The target was an ECF-type RNA polymerase sigma factor from Bacteroidia. Its binding site was almost entirely helical, with two hydrophobic patches and charged residues between and around them.

Target sequence: MFDIQTKIGLKKGNPDAFKEVFRVLYPRLKGYCKLFISNESQVEDIIQESFLKLWEKRDSIQTEKSVESFVFVIVRNRCLNYLKKKKLEEGKIGLETMDVVELQYLYQLDFTEKEEKSLEEMLIESFQKAVEELPGKMKEVFTRCKIEGEKQKEVAGELGISLKMVEKHISKAKQQIRKKLISQYPALILLITILID

Starting design, an 89-residue minibinder with two helices: PSKKERKAIELRKLLKELEEIAEEKFELMHKYFMEIAKLKKMIDNGEGGDKEEQKREFNRYSSMFAAASIQHRAARILIAAVEIALILL

Structure prediction before any mutation:
Amino acid sequence: MFDIQTKIGLKKGNPDAFKEVFRVLYPRLKGYCKLFISNESQVEDIIQESFLKLWEKRDSIQTEKSVESFVFVIVRNRCLNYLKKKKLEEGKIGLETMDVVELQYLYQLDFTEKEEKSLEEMLIESFQKAVEELPGKMKEVFTRCKIEGEKQKEVAGELGISLKMVEKHISKAKQQIRKKLISQYPALILLITILID
Amino acid sequence: PSKKERKAIELRKLLKELEEIAEEKFELMHKYFMEIAKLKKMIDNGEGGDKEEQKREFNRYSSMFAAASIQHRAARILIAAVEIALILL
Repeated sequence: MFDIQTKIGLKKGNPDAFKEVFRVLYPRLKGYCKLFISNESQVEDIIQESFLKLWEKRDSIQTEKSVESFVFVIVRNRCLNYLKKKKLEEGKIGLETMDVVELQYLYQLDFTEKEEKSLEEMLIESFQKAVEELPGKMKEVFTRCKIEGEKQKEVAGELGISLKMVEKHISKAKQQIRKKLISQYPALILLITILID
Repeated sequence: PSKKERKAIELRKLLKELEEIAEEKFELMHKYFMEIAKLKKMIDNGEGGDKEEQKREFNRYSSMFAAASIQHRAARILIAAVEIALILL
């Protein structure tokens, strides 16, 4: 969502206004495109061409309308054209062979406001999920001590358990979190282990 | 300071360096994009004379843009890993 000053600046070719639009939208549009296209080089080409089109047509920007929607339409149309071209190159003749699944993809493109989940966001979400899956007391102790920053003695006193038991809960929680994450992100968890050691 | 405290200080320093790298790579992405846009306009309008050199420079900046994009994403992933390392420390 961009304020009216950013839209006016973009329309007038202000490089700082374009830079702000670029910073916010580039990763989101790339993630959107990757929902339909697995070839990374093609994704980069589509997004670069879409932003070139935005820049070229900046004079036509309507400040009362969404810049996000304008660029999403450009990206969507380029993704659809790539998919149609790919099916023709694979030897299929005509669009009468487009199946219900492909029509559902086209239909879903009109309803998506979905932000790209970057790999770092996915890692953080997986970490948060691993914490949520901890057994009740262990989760409470870990969350209060390691995430919320409460002192272990204070948590021990409030929960009516020994400080040694708090330390045991934290140690076991760390083990369970690492075990869950290493199955999904083995290289990143190995790095984290090295950084801690 | 304890070993754990020294490690935390080192990780916070690394985090700051990674954040600076991520911003640096983003700035390069934007810079290269602006060069790409300038070259595309020159090529499309037939300006500047040497079309083959302009196409070579367009491709060169496009490659540098793609590399900076990958490096920016890698820095963001490492930032997340260091943040988690600080929690698990």

Binding was never measured; all structures and outcomes here are computational predictions. Each round made one or more swaps in the parent, the best design up to that point.

## Round 1: S62→N

S62, on binder helix 2, hydrogen-bonded to target Q48. Given S62→N, the variant was expected to bind about as well as the parent, which was retained. Asparagine made the same bond, suggesting that either small polar side chain could serve.

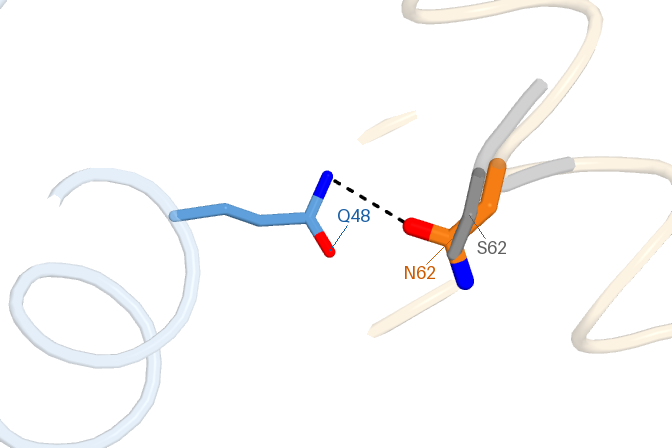
S62→N beside target Q48, with the old side chain gray, the new one orange and target residues blue. Dashes in these pictures mark polar contacts in a single prediction; the text goes by what most predictions agree on, which may be fewer bonds.

## Round 2: R73→K

Binder R73, on helix 2, formed a salt bridge with target E40 but lay near the positive target residues K30 and K34. Introducing R73→K left predicted affinity about the same. Lysine lost the bridge and stayed close to K34, so some repulsion probably persisted.

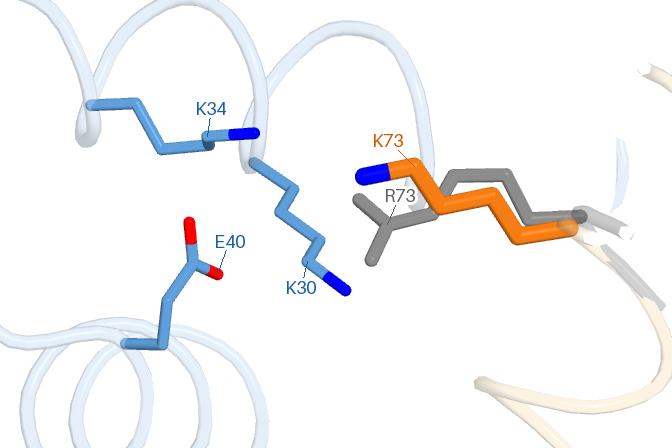
R73→K with target K30, K34 and E40.

## Round 3: F65→T

F65, on binder helix 2, rested against target F22 and Y26. In the model, F65→T rendered the binder neither more nor less sticky. Threonine found no steady partner, implying that the ring was dispensable.

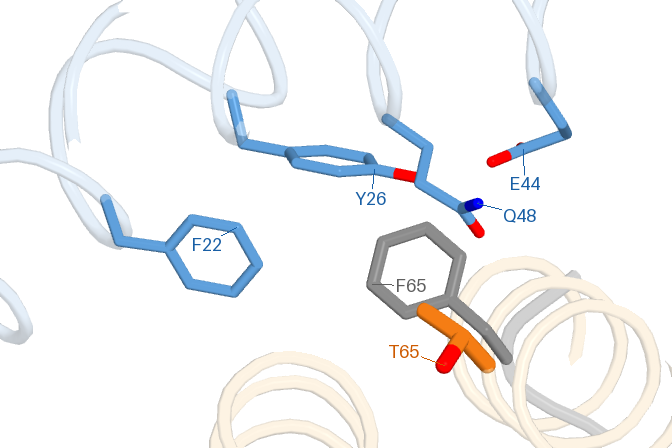
F65→T with target F22, Y26, E44 and Q48.

## Round 4: E27→R, S69→Q, A85→L

E27, on binder helix 1, formed salt bridges with target K19 and R23. On helix 2, S69 grazed target Y26, K30 and E44, and A85 grazed target I192 and I196. According to the prediction, the triple variant bound much as the parent did.

The pose was different, however. Binder R27 had no steady contact, Q69 brushed target Y107 and Q108, and L85 lay against target I192. The tie therefore said little about any one swap.

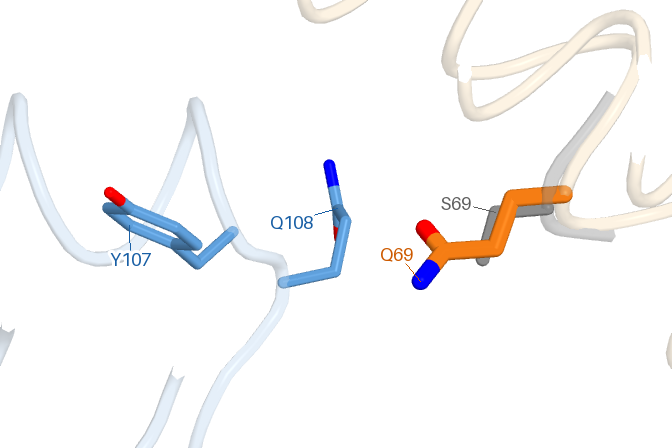
S69→Q near target Y107 and Q108, with the old binder laid onto the new pose.

## Round 5: F33→Y

F33, on binder helix 1, nestled among target F18, F51 and L52. F33→Y likely left complex formation unaffected, although the modelled pose shifted. Tyrosine only skimmed target Y105, and binder E23 and F26 lost contacts. The hydroxyl may have suited the nonpolar patch poorly, but the contacts did not explain the tie. The parent was retained.

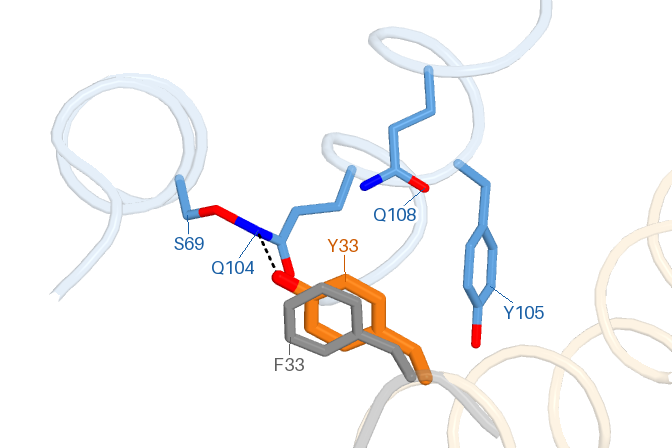
F33→Y with target S69, Q104, Y105 and Q108, the old binder superimposed on the new pose.

## Round 6: H30→W

H30, on binder helix 1, touched target F18 and K19. By the model's reckoning, the H30→W variant was a far stronger binder, and it became the parent. Tryptophan kept both contacts and added target P15 and F22, its larger ring probably burying more of this hydrophobic patch.

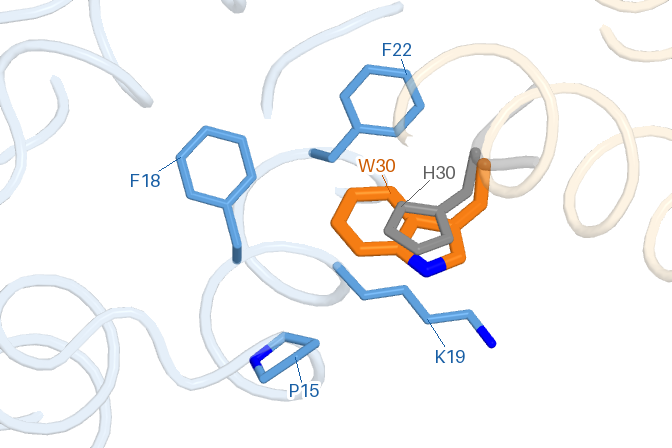
H30→W with target P15, F18, K19 and F22.

## Round 7: L88→Q

L88, at the end of binder helix 2, lay against target F127, F142, K174 and I177, with a backbone hydrogen bond to K174. Given L88→Q, the variant was expected to match the parent. Glutamine retained the bond and the contacts with F127 and K174, which may have been enough.

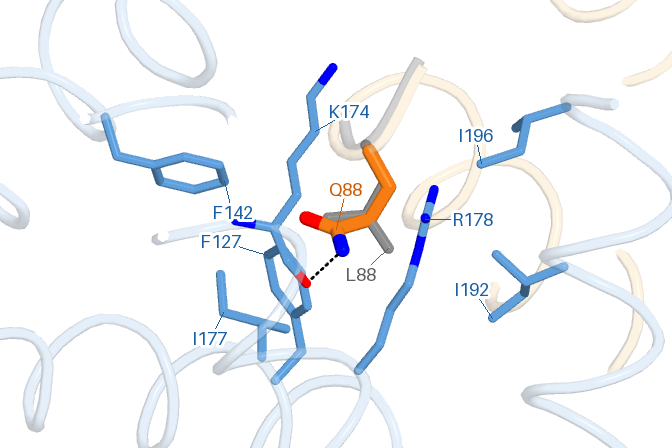
L88→Q among target F127, F142, K174, I177 and their neighbours.

## Round 8: A80→N

A80, on binder helix 2, sat against target E120 and I124. Introducing A80→N lowered predicted affinity. Asparagine still touched I124 and hydrogen-bonded to the E120 backbone, but accommodating a larger, polar group probably cost more than the bond returned.

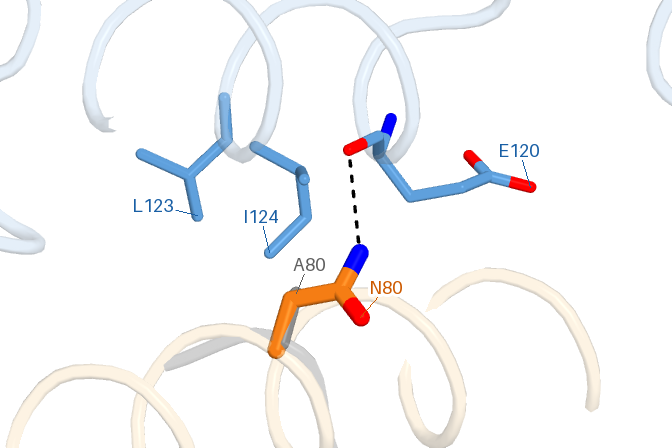
A80→N with target E120, L123 and I124.

## Round 9: W30→I

Binder W30 covered target P15, F18, K19 and F22. In the model, W30→I rendered the binder less sticky. Isoleucine reached only K19 and F22, suggesting that the breadth of the ring mattered beyond hydrophobicity alone.

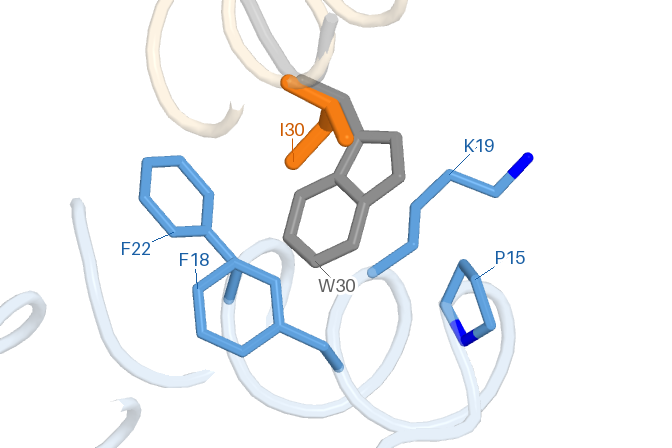
W30→I with target P15, F18, K19 and F22.

## Round 10: A66→Q

A66, on binder helix 2, touched target E44. According to the prediction, the A66→Q variant bound no differently from the parent. Glutamine kept that contact and added a hydrogen bond to target D45, perhaps worth little in competition with water.

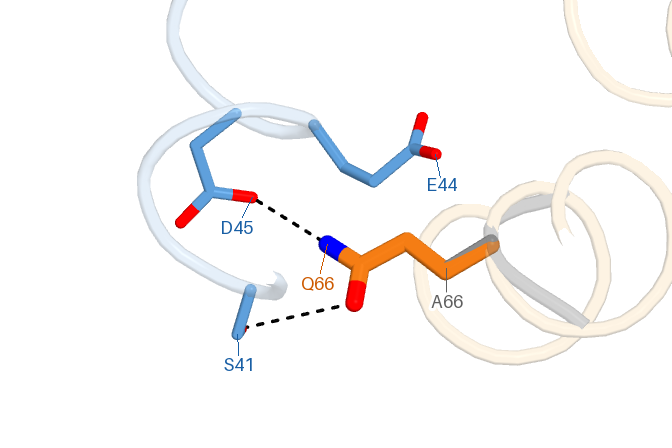
A66→Q with target S41, E44 and D45.

## Round 11: R73→W

Binder R73 still paired with target E40, while lying against target K30 and near K34. R73→W was predicted to favor complex formation and was carried forward. Tryptophan rested on target P27, K30 and L119. Relief of charge repulsion, together with nonpolar contact, plausibly outweighed the lost salt bridge.

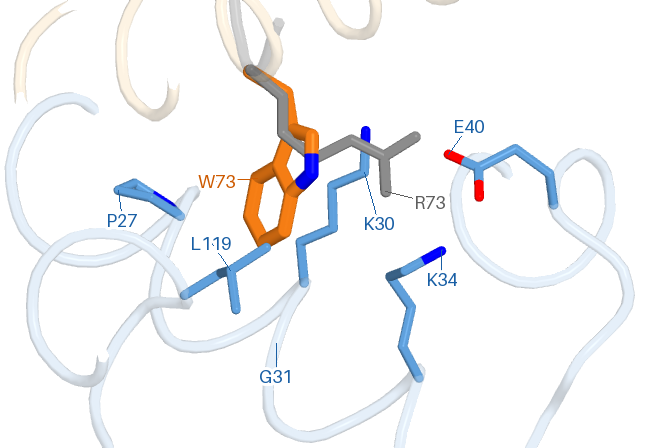
R73→W with target P27, K30, G31, K34, E40 and L119.

## Round 12: S69→K, W73→Q, L88→H

Binder S69 hydrogen-bonded to target Y26 and E44, W73 touched target P27, K30 and L119, and L88 met target F127, F142, K174 and I177. By the model's reckoning, the triple variant was a far weaker binder than the parent. It could not be placed reliably on the target, leaving no contacts to interpret. Binder K69 might have repelled target K30, but no single swap could be blamed.

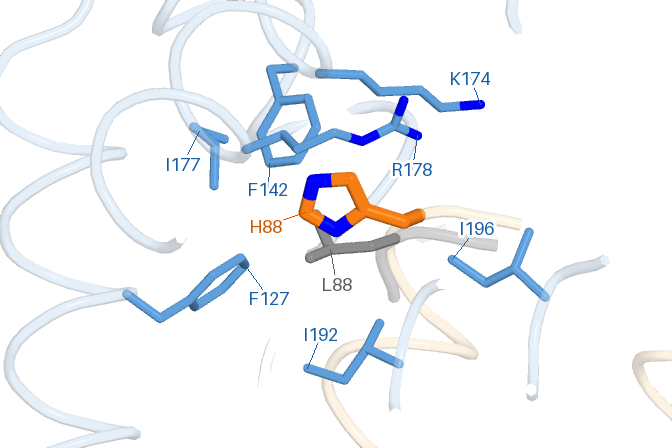
L88→H with target F127, F142, K174, I177 and nearby residues.

## Round 13: L14→K, I36→S, S69→D

On binder helix 1, L14 grazed target L195, and I36 leaned on target Q48 and L52. Binder S69 bonded to target Y26 and E44. Given these three swaps, the variant was expected to fall short of the parent in binding.

Binder K14 had no steady contact, and S36 hydrogen-bonded to Q48 but left L52. Binder D69 kept Y26 and gained a salt bridge to target K30, yet sat near the like-charged E44. Lost nonpolar contact or repulsion could each have contributed.

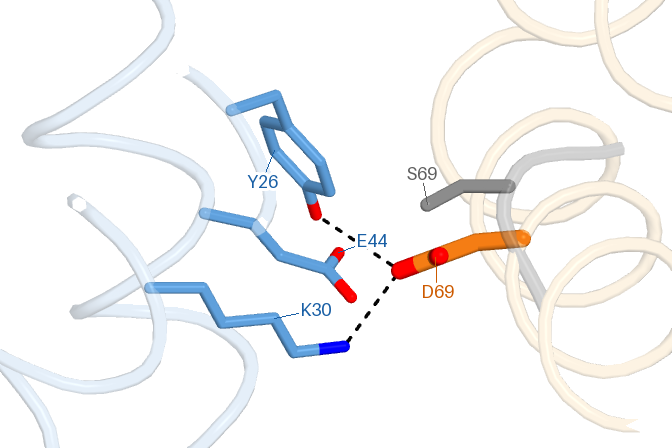
S69→D with target Y26, K30 and E44.

## Round 14: K40→S

K40, on binder helix 1, formed a salt bridge with target E56. Introducing K40→S kept computed affinity about level. Serine hydrogen-bonded to E56 and touched target L52, apparently an even trade.

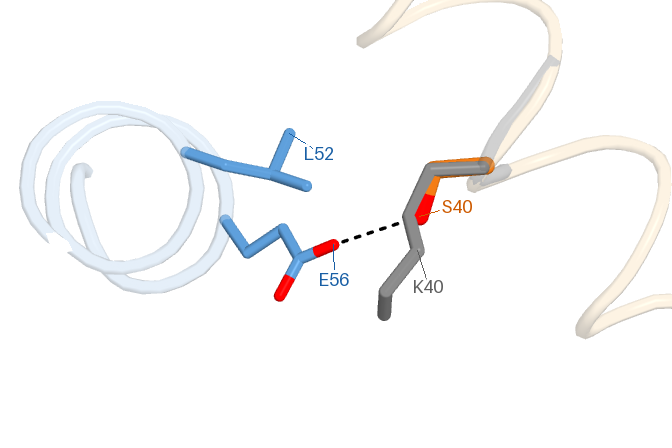
K40→S with target L52 and E56.

## Round 15: W73→E

Binder W73 lay across target P27, K30 and L119. In the model, W73→E rendered the binder stickier, giving a new parent. Glutamate still touched K30 and L119 and formed salt bridges with target K30 and K34. Complementing these lysines probably outweighed the nearness of target E40.

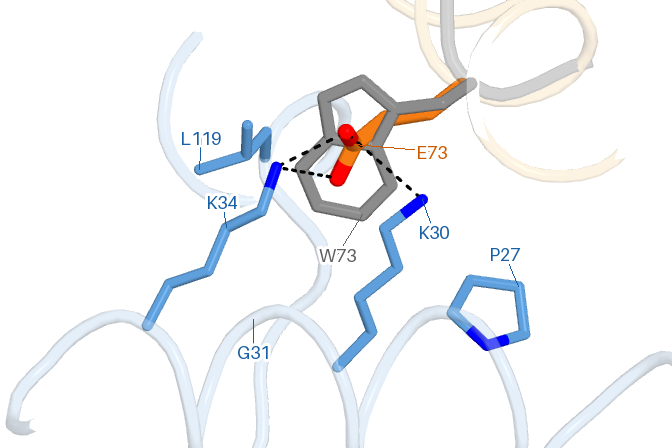
W73→E with target P27, K30, G31, K34 and L119.

## Round 16: E73→F

Binder E73 paired with target K30 and K34 and touched target L119. According to the prediction, the E73→F variant bound worse than the parent. Phenylalanine met target Y26, P27 and K30 but forfeited the bridges, again suggesting that negative charge was worth more here than a ring.

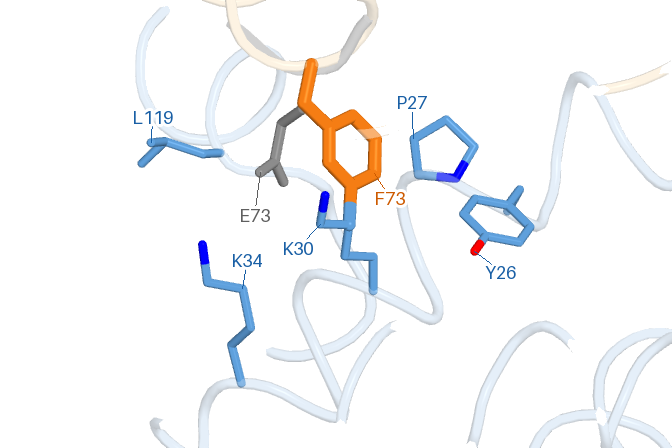
E73→F with target Y26, P27, K30, K34 and L119.

## Round 17: F33→N

Binder F33 sat among target F18, F22, F51 and L52. F33→N was predicted to strongly disfavor complex formation. Asparagine reached only F22, and binder W30, M34 and I36 also lost contacts. A small amide presumably could not fill this hydrophobic cluster.

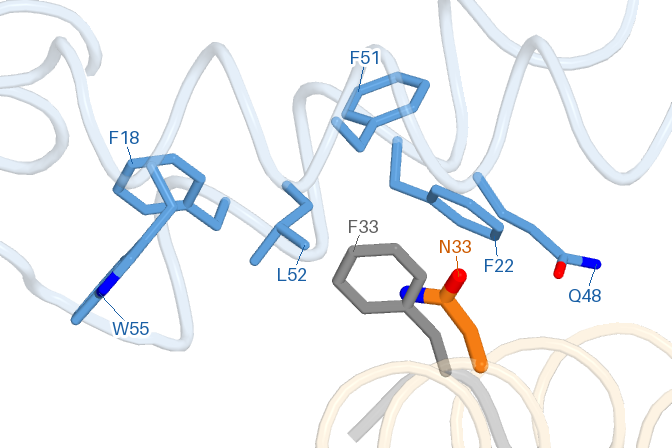
F33→N with target F18, F22, Q48, F51, L52 and W55.

## Round 18: F65→L, E83→K, I87→A

On binder helix 2, F65 touched target F22, Y26 and Q48, E83 grazed target I124, and I87 met target F127, F142 and K146. By the model's reckoning, the triple variant was a stronger binder, and it replaced the parent.

Binder L65 kept only Q48, K83 still grazed I124, and A87 kept only F127. Elsewhere, binder A37 reached target W55 and S69 settled against target Y26, while binder E73 and I77 lost some contact. Smaller side chains may have let the helices reseat, but the contacts did not clearly explain the gain, and no swap was tested alone.

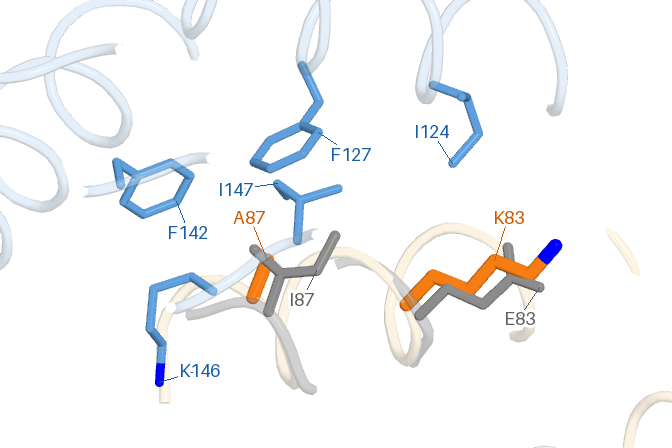
I87→A and E83→K with target I124, F127, F142, K146 and I147.

## What the predictions favored

The round 18 variant was the best overall and was predicted to bind far better than the start. It carried H30→W, F65→L, R73→E (by way of tryptophan), E83→K and I87→A.

Final sequence: PSKKERKAIELRKLLKELEEIAEEKFELMWKYFMEIAKLKKMIDNGEGGDKEEQKREFNRYSSMLAAASIQHEAARILIAAVKIALALL

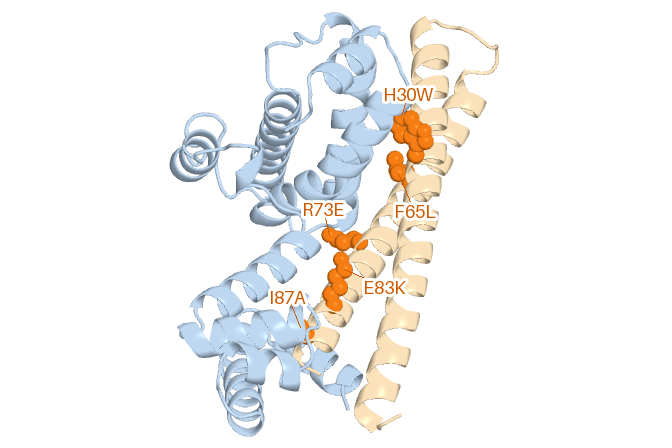
The final complex, with the target pale blue, the binder pale orange and side chains that differ from the start as orange spheres.

On binder helix 1, the predictions favored large aromatic side chains, W30 and F33, against the patch around target F18, F22 and L52. On helix 2, they favored an acid at position 73, facing target K30 and K34, and a small nonpolar residue at 80, against target I124. Binder I84 and L88 covered the second hydrophobic patch, around target F127 and I177, although I84 was never varied and position 88 tolerated glutamine. Binder positions 40, 62, 65 and 66 each accepted a polar substitute with little effect.

The predictions argued against a smaller side chain at binder position 30, asparagine at 33 or 80, and positive charge at 73. Tyrosine at 33 warranted caution because it shifted the pose, and an added hydrogen bond was not in itself enough to improve predicted binding.